# Minibinder mutations against a Propionibacteriaceae metallo-beta-lactamase domain-containing protein

Target sequence: MLIQPITVSPWQSNCYLVRASEGAREVLIVDPGVTATEPVAAAIDDEGLTPVALFATHGHYDHIGDAHALAARFDIPLYLADDDQHLVTRPGDGLGPHGTAIVEQITGSADAPPVADLRGYGSPVEVAGLTVTPFAAPGHTLGSTLLSVTDGDVTVVFTGDVLFNGTIGRTDLPGGSMNQMRATLASIVEEFPPDSPLLPGHGQPTTLGNEIASNPYLQPNTL

Starting binder, 64 residues: LRELFTGWMDVDEMTAAILRYLGIPIAIKNRGDPEAVREIHELIGLTPEQSDEVMREVDERLAR

Co-folded model of the target and the binder:
């Protein structure tokens, strides 16, 4: 499995390209945030790759803002949890009281175009020689979802804005809940091996074992 | 660590790079206590072989 991170948006969010091997032409796009279109398209064109689907960890603008453009350009679906799907066309509703003004400043419009093939999460998705398994992870948003991706040999976990290296996602935006976040974090600690690589929506990659050992929000007295 | 992630990266190489990056400070902080280093390394996900490699690298850096 090969991964290429691409930092996008004014919030320095992580978009990821994922493919099964060096010989694989099919590619997944994870978290196609605002400003992702040009750098993602360039990376795809440079190697003659074929995008097959977009996957979102949650519905915030810095993670889905260019989903409509990339979905239309490549004629591919977007997967996003049902509870966050309303943010596809109304990205400002997820960003608090100034969210609509922020989105309008970036793109000139408070609303975004729809995605023609918008799908919810359910059963694992088998595509491009990869298996994408959603794990519901509410707390940052209602539709926050961890994405476990495997080629049958190795597995990575895209944590979105749930779990970071050294911290967690904020819980005070619309659809956020610290009570749900605590329950989510307890489930994550039990779900994955310690050597599981975690690829967050912001910042540096880490492992679950490292976060269990040192993350202030994963200590037994905090959970 | 960011310099390693500017292009396509194999997941096994990426995971090994992450674990080495996380493991080196632990070995420096606990220098002279190889059992403590091993226990913490295994807790964060290093194999015994990866832990040995990290401890060797730290010993080489500090021996100069």
């Amino acid at each position: 499995m090969l991964i290429q991170p691409i930092t996008v948006s004014p919030w320095q969010s992580n978009c990821y390209l994922v493919r099964a091997s060096e010989g694989a032409r099919e590619v997944l796009i994870v978290d196609p945030g605002v400003t992702a279109t040009e750098p993602v398209a360039a990376a795809i064109d440079d190697e003659g790759l074929t995008p097959v689907a977009l996957f979102a960890t949650h519905g915030h603008y810095d993670h889905i803002g260019d989903a409509h453009a990339l979905a239309a350009r490549f004629d591919i679906p977007l997967y996003l949890a049902d509870d966050d799907q309303h943010l596809v066309t109304r990205p400002g509703d997820g960003l608090g009281p100034h969210g609509t003004a922020i989105v309008e400043q970036i793109t000139g419009s408070a609303d975004a175009p729809p995605v023609a093939d918008l799908r919810g999460y359910g059963s694992p998705v088998e595509v491009a020689g990869l298996t994408v398994t959603p794990f519901a992870a509410p707390g940052h948003t209602l539709g926050s979802t961890l994405l476990s991706v495997t080629d049958g040999d190795v597995t990575v976990v895209f944590t979105g804005d749930v779990l970071f290296n050294g911290t967690i996602g904020r819980t005070d935006l619309p659809g956020g809940s610290m009570n749900q976040m605590r329950a989510t974090l307890a489930s994550i600690v039990e779900e994955f091996p310690p050597d599981s690589p975690l690829l967050p929506g912001h910042g540096q990659p880490t492992t679950l074992g490292n976060e269990i050992a040192s993350n202030p929000y994963l200590q037994p007295n905090t959970l | 660590l960011r310099e390693l992630f500017t292009g396509w990266m194999d997941v096994d190489e990426m995971t090994a790079a992450i674990l080495r990056y996380l493991g080196i400070p632990i070995a420096i902080k606990n220098r002279g206590d190889p059992e403590a280093v091993r226990e913490i390394h295994e807790l964060i996900g290093l194999t015994p072989e990866q832990s040995d490699e990290v401890m060797r690298e730290v010993d080489e850096r500090l021996a100069r």

The site on this metallo-beta-lactamase domain-containing protein spans strands, loops and a helix. In the starting design, binder W8 lies among target L2, I3, Q4, L17, V18, R19 and L49, while binder M9 and V11 pair their backbones with target I3 and M1. The binder's first helix crosses target P197, L199 and P205 to T207, and its second meets the target helix around G209 and N210.

All structures and binding outcomes here are computed predictions with no experimental support. Below, target residues are labelled as such and all others belong to the binder. Each variant is built on and compared with the current lead, initially the starting design.

## 1. E39→R + E60→A

The E39→R + E60→A variant is predicted to keep about the affinity of the current lead. Neither position, in helices 2 and 3 respectively, holds a steady contact before or after, which may explain why the charge changes matter little. L43 loses its contact with target A213, and the mutations are not kept.

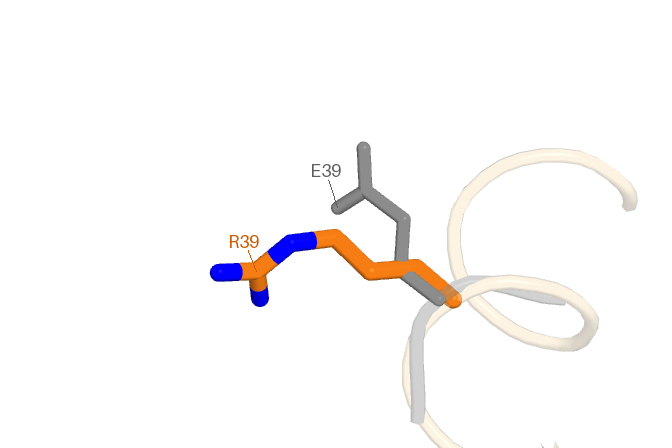
E39→R, with the old side chain gray and the new one orange; target residues, blue in close-ups, are too distant to appear. The close-ups each come from a single predicted structure, whose polar contacts are dashed; the description keeps to bonds found in a majority of the models.

## 2. W8→Y + D12→L + G45→H

After W8→Y + D12→L + G45→H, the binder is expected to bind far more loosely. It cannot be placed reliably, so its new contacts are unknown. Tyrosine may fail to replace the broad packing of W8 and its hydrogen bonds to target Q4 and E47. However, D12 near target D153 and G45 near target P194 and D195 change too, so the cause is unresolved.

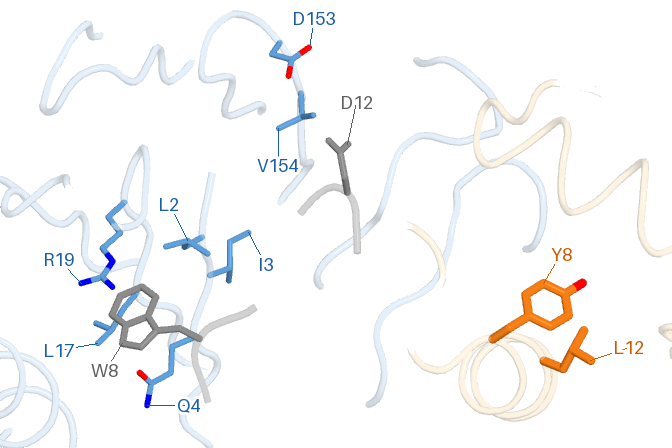
W8→Y and D12→L overlaid on the earlier pose, with target L2, Q4, L17, R19 and D153.

## 3. R2→K + T15→F + I44→T

For R2→K + T15→F + I44→T, the computed verdict is strongly destabilizing for binding. No dependable bound arrangement emerges. In the lead, R2 and T15 only graze the surface, whereas I44 rests against target G209 and N210 and makes a backbone hydrogen bond to target T207. A smaller, polar threonine could weaken that patch, though its effect is not isolated.

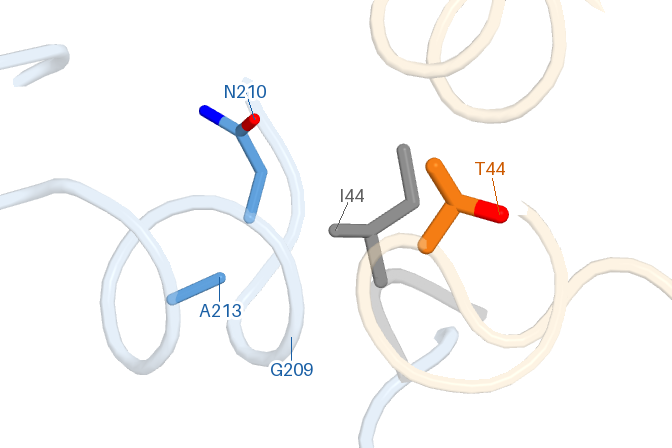
I44→T overlaid on the earlier pose, with target G209, N210 and A213.

## 4. R2→E + L22→Y + I44→W

The set R2→E + L22→Y + I44→W underperforms the current lead by a wide predicted margin. Its placement is uncertain. L22 and I44 both meet target N210 in the lead, so two bulky aromatics may crowd that spot. The charge reversal at position 2 could also contribute.

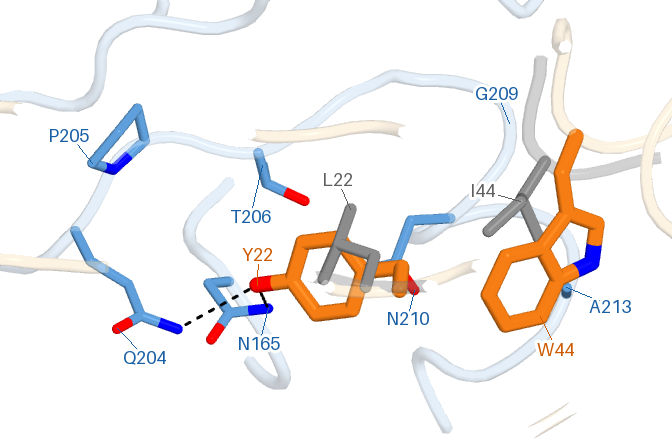
I44→W and L22→Y with target N165, T206, G209, N210 and A213.

## 5. D12→R

Against the target, the D12→R form is predicted to perform better than the current lead. D12, in helix 1, puts a negative charge beside target D153. Arginine instead forms a salt bridge with that residue and leans on target V154, so replacing repulsion with attraction probably explains the gain. This variant becomes the lead.

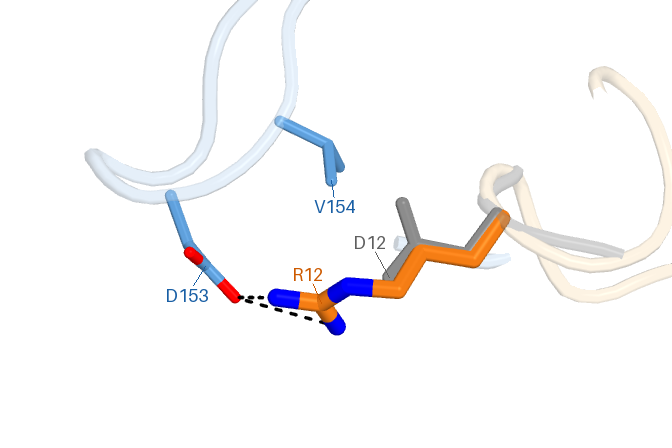
D12→R with target D153 and V154.

## 6. T15→F + L43→F

The T15→F + L43→F variant is predicted to gain affinity. Where T15 only brushes the surface, F15 covers target P197, L199, P205 and T207, a largely nonpolar patch suited to an aromatic ring. In helix 2, position 43 trades target A213 for target P194, G209 and I212. Both mutations carry forward, with their shares of the gain unresolved. T15→F also appears in variant 3, which suggests that its companions cause the loss there.

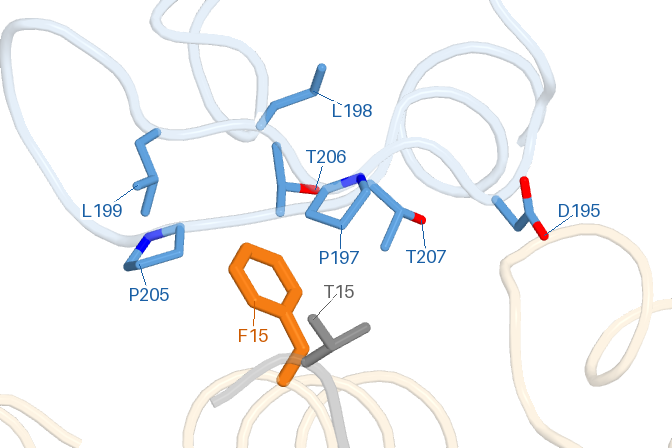
T15→F with target P197, L199, P205 and T207.

## 7. I18→V + E39→R + E42→K

After I18→V + E39→R + E42→K, the binder is expected to bind tighter. V18 keeps the contact with target P205, and positions 39 and 42 still have no steady partner. Elsewhere, R2 gains hydrogen bonds to target T7 and N14, and M14 reaches target P5. Contacts at the mutated positions do not explain the gain. All three mutations join the lead.

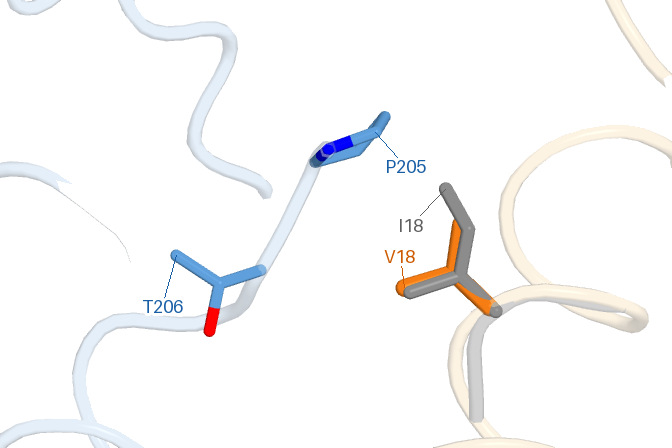
I18→V with target P205 and T206.

## 8. R2→Q

For R2→Q, the computed verdict is roughly neutral for binding. Glutamine in this loop gives up the hydrogen bonds to target T7 and N14 and only skims target G203 and Q204. Those bonds therefore seem to add little. The lead retains R2.

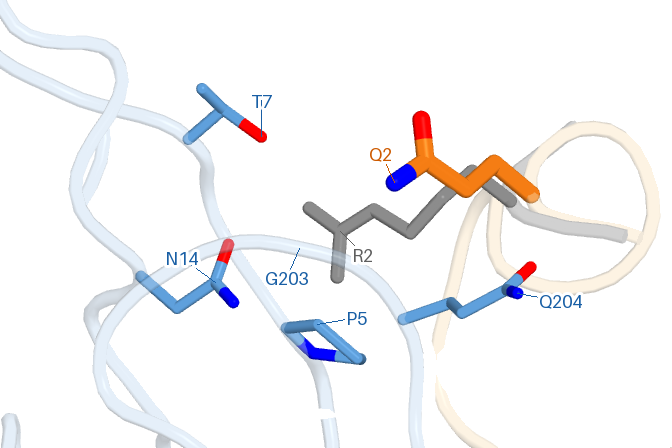
R2→Q with target T7, N14, G203 and Q204.

## 9. W8→V + F15→L + L22→V

The set W8→V + F15→L + L22→V falls far below the current lead in predicted binding. All three side chains shrink. V8 touches only target L2 and Q4 and lacks tryptophan's hydrogen bonds, L15 keeps only target P197, and V22 keeps only target N210. Lost packing is the likely cause, but no one mutation can be singled out.

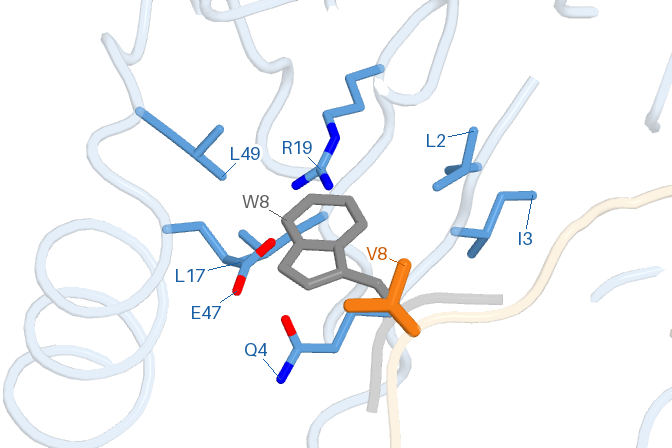
W8→V with target L2, Q4, L17, R19, E47 and L49.

## 10. F15→H

Against the target, the F15→H form is predicted to perform worse than the current lead. Histidine keeps target P197 and adds a hydrogen bond to the backbone of target D195, but loses target L199, P205 and T207. The new polar contact apparently does not repay the lost packing.

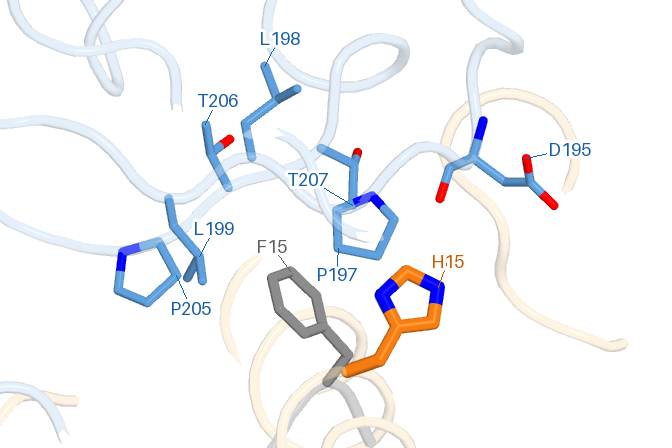
F15→H with target D195, P197, L199, P205 and T207.

## 11. L19→F + L22→S + F43→I

The L19→F + L22→S + F43→I variant is predicted to lose much affinity. F19 gains packing against target D195 and T207. However, S22 leaves target T206 and hardly reaches target N210, while I43 loses target I212 and only grazes target P194 and G209. Together these losses seem to outweigh the added contact.

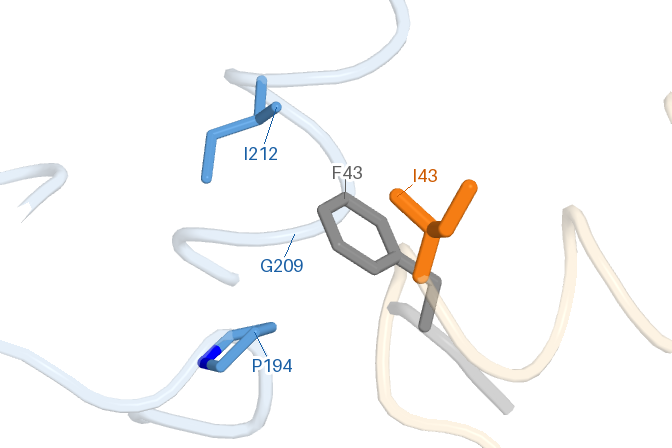
F43→I with target P194, G209 and I212.

## 12. F15→V

After F15→V, the binder is expected to bind far more loosely. Valine reaches only target P197, and neighbouring M14 shifts from target I3 and P5 to target L199. Hydrophobicity alone appears insufficient at position 15 without the size to span the patch.

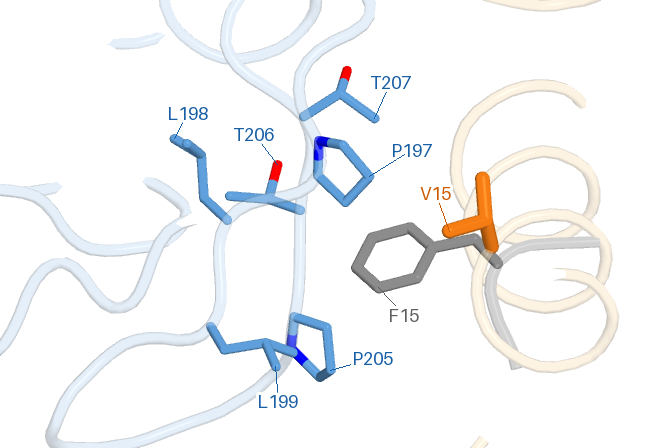
F15→V with target P197, L199, P205 and T207.

## 13. F15→I

For F15→I, the computed verdict is destabilizing for binding. Isoleucine likewise retains only target P197, again suggesting that a branched chain cannot replace the flat ring. Its extra carbon may make the loss milder than with valine, though its own contacts do not show why.

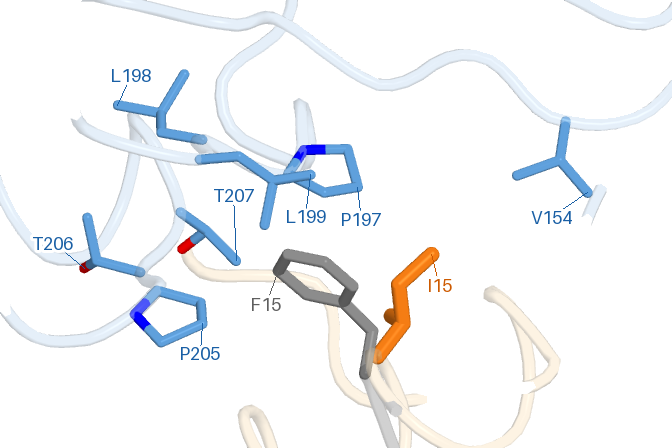
F15→I with target V154, P197, L199, P205 and T207.

## 14. L22→K + I44→E

The set L22→K + I44→E trails the current lead by a large predicted margin. K22 holds target N210 but loses target T206. E44 only skims target N210 and A213, without the earlier packing on target G209 or backbone hydrogen bond to target T207. Charged groups are costly to remove from water, which may make this pair a poor fit.

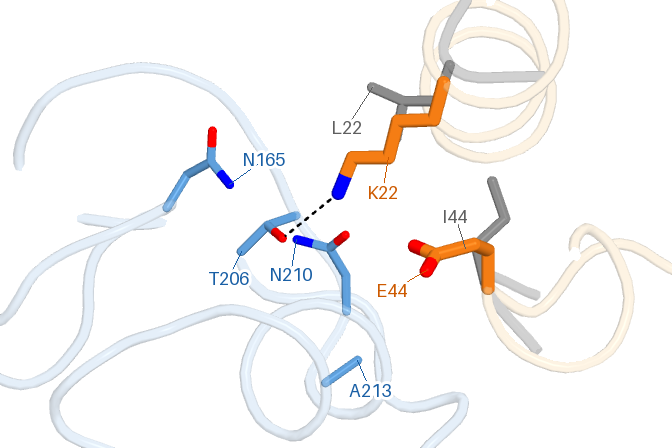
I44→E and L22→K with target N165, T206, N210 and A213, the old binder overlaid on the new pose.

## 15. M14→E

Against the target, the M14→E form is predicted to perform worse than the current lead. Methionine in helix 1 lies against target I3 and P5, whereas glutamate finds no lasting contact. These nonpolar side chains presumably offer a carboxylate nothing to pair with.

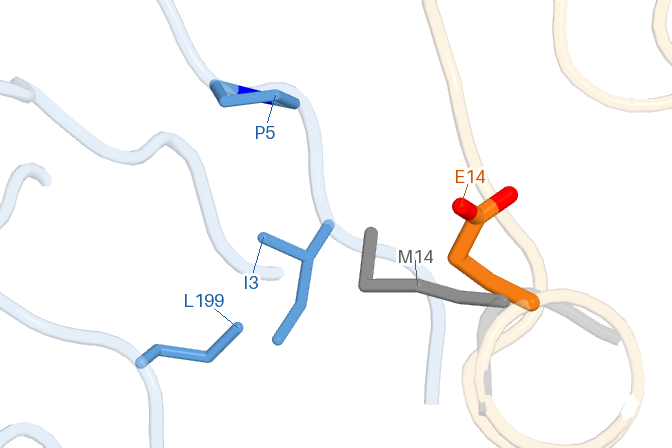
M14→E with target I3, P5 and L199.

## 16. L22→R + F43→Y

The L22→R + F43→Y variant is predicted to lose affinity sharply. R22 adds hydrogen bonds to target N165, Q204 and the backbone of target P205, and Y43 keeps the partners of F43. Position 22 does lose target T206, and W8 loses its bond to target E47, but the contacts do not readily explain so large a drop. The cost of burying polar groups is one possibility.

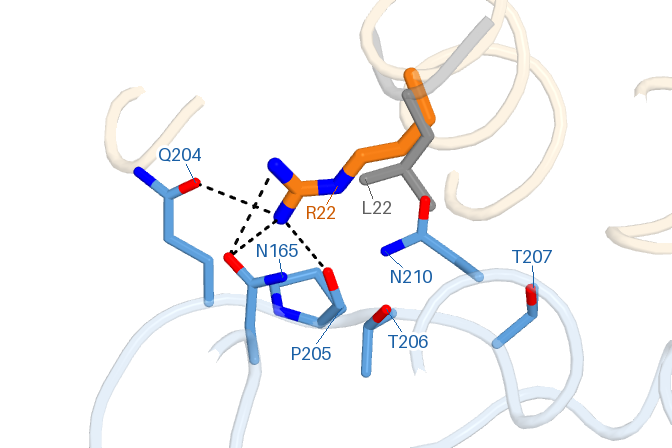
L22→R with target N165, Q204, P205, T206 and N210.

## 17. R2→A + V18→A + Y21→F

After R2→A + V18→A + Y21→F, the binder is expected to bind more loosely. A2 has no steady contact and A18 scarcely reaches target P205, although F21 settles against target Q204. Since variant 8 tolerates losing the R2 hydrogen bonds, thinner packing at position 18 is a plausible but unproven cause.

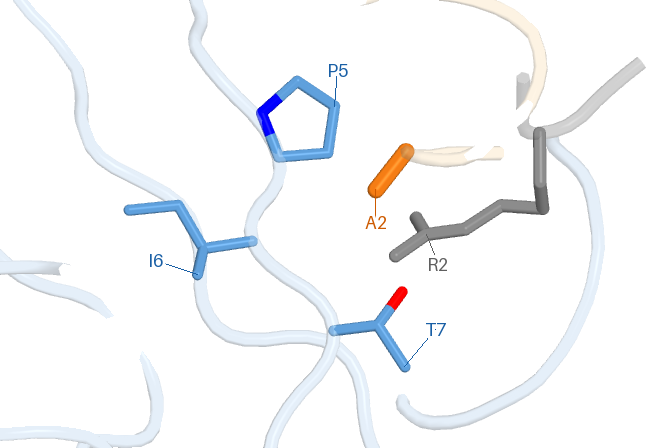
R2→A with target P5, I6 and T7, the old binder overlaid on the new pose.

## Final design

The best design is variant 7, which carries D12→R + T15→F + I18→V + E39→R + E42→K + L43→F. It is predicted to bind far better than the start, with a confidently modelled interface.

Final sequence: LRELFTGWMDVREMFAAVLRYLGIPIAIKNRGDPEAVRRIHKFIGLTPEQSDEVMREVDERLAR

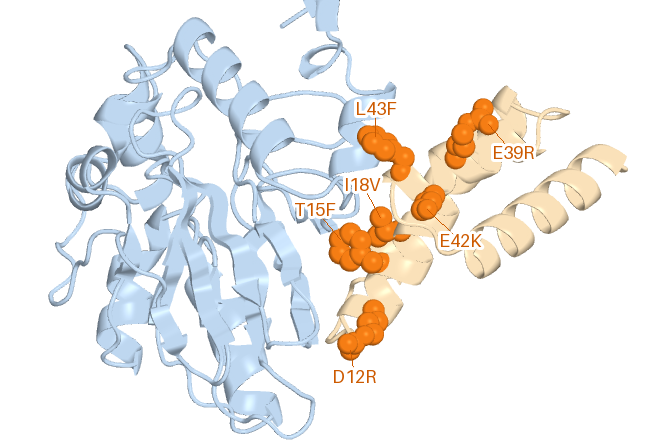
The final complex, with the target pale blue, the binder pale orange and side chains that differ from the start as orange spheres.

## What the predictions favor

At the target's N-terminal strand, the predictions favor a large aromatic that also hydrogen-bonds, as W8 does, although its replacements are tested only in combination. M9 and V11 supply backbone pairing, and nonpolar methionine suits position 14 better than glutamate. Near target D153, arginine is preferred to aspartate at position 12. Its salt bridge is absent from the final model, so removing the repulsion may be what matters most.

The clearest preference is for phenylalanine at position 15, spanning target P197, L199, P205 and T207, where histidine, isoleucine and especially valine fall short. Around target G209, N210 and I212, combined mutations point to hydrophobic side chains of fitting size: L22, F43 and I44.

The predictions argue against shrinking these packing residues, making them polar or charged, or placing bulky aromatics at both 22 and 44. They favor keeping close nonpolar packing over trading it for extra hydrogen bonds.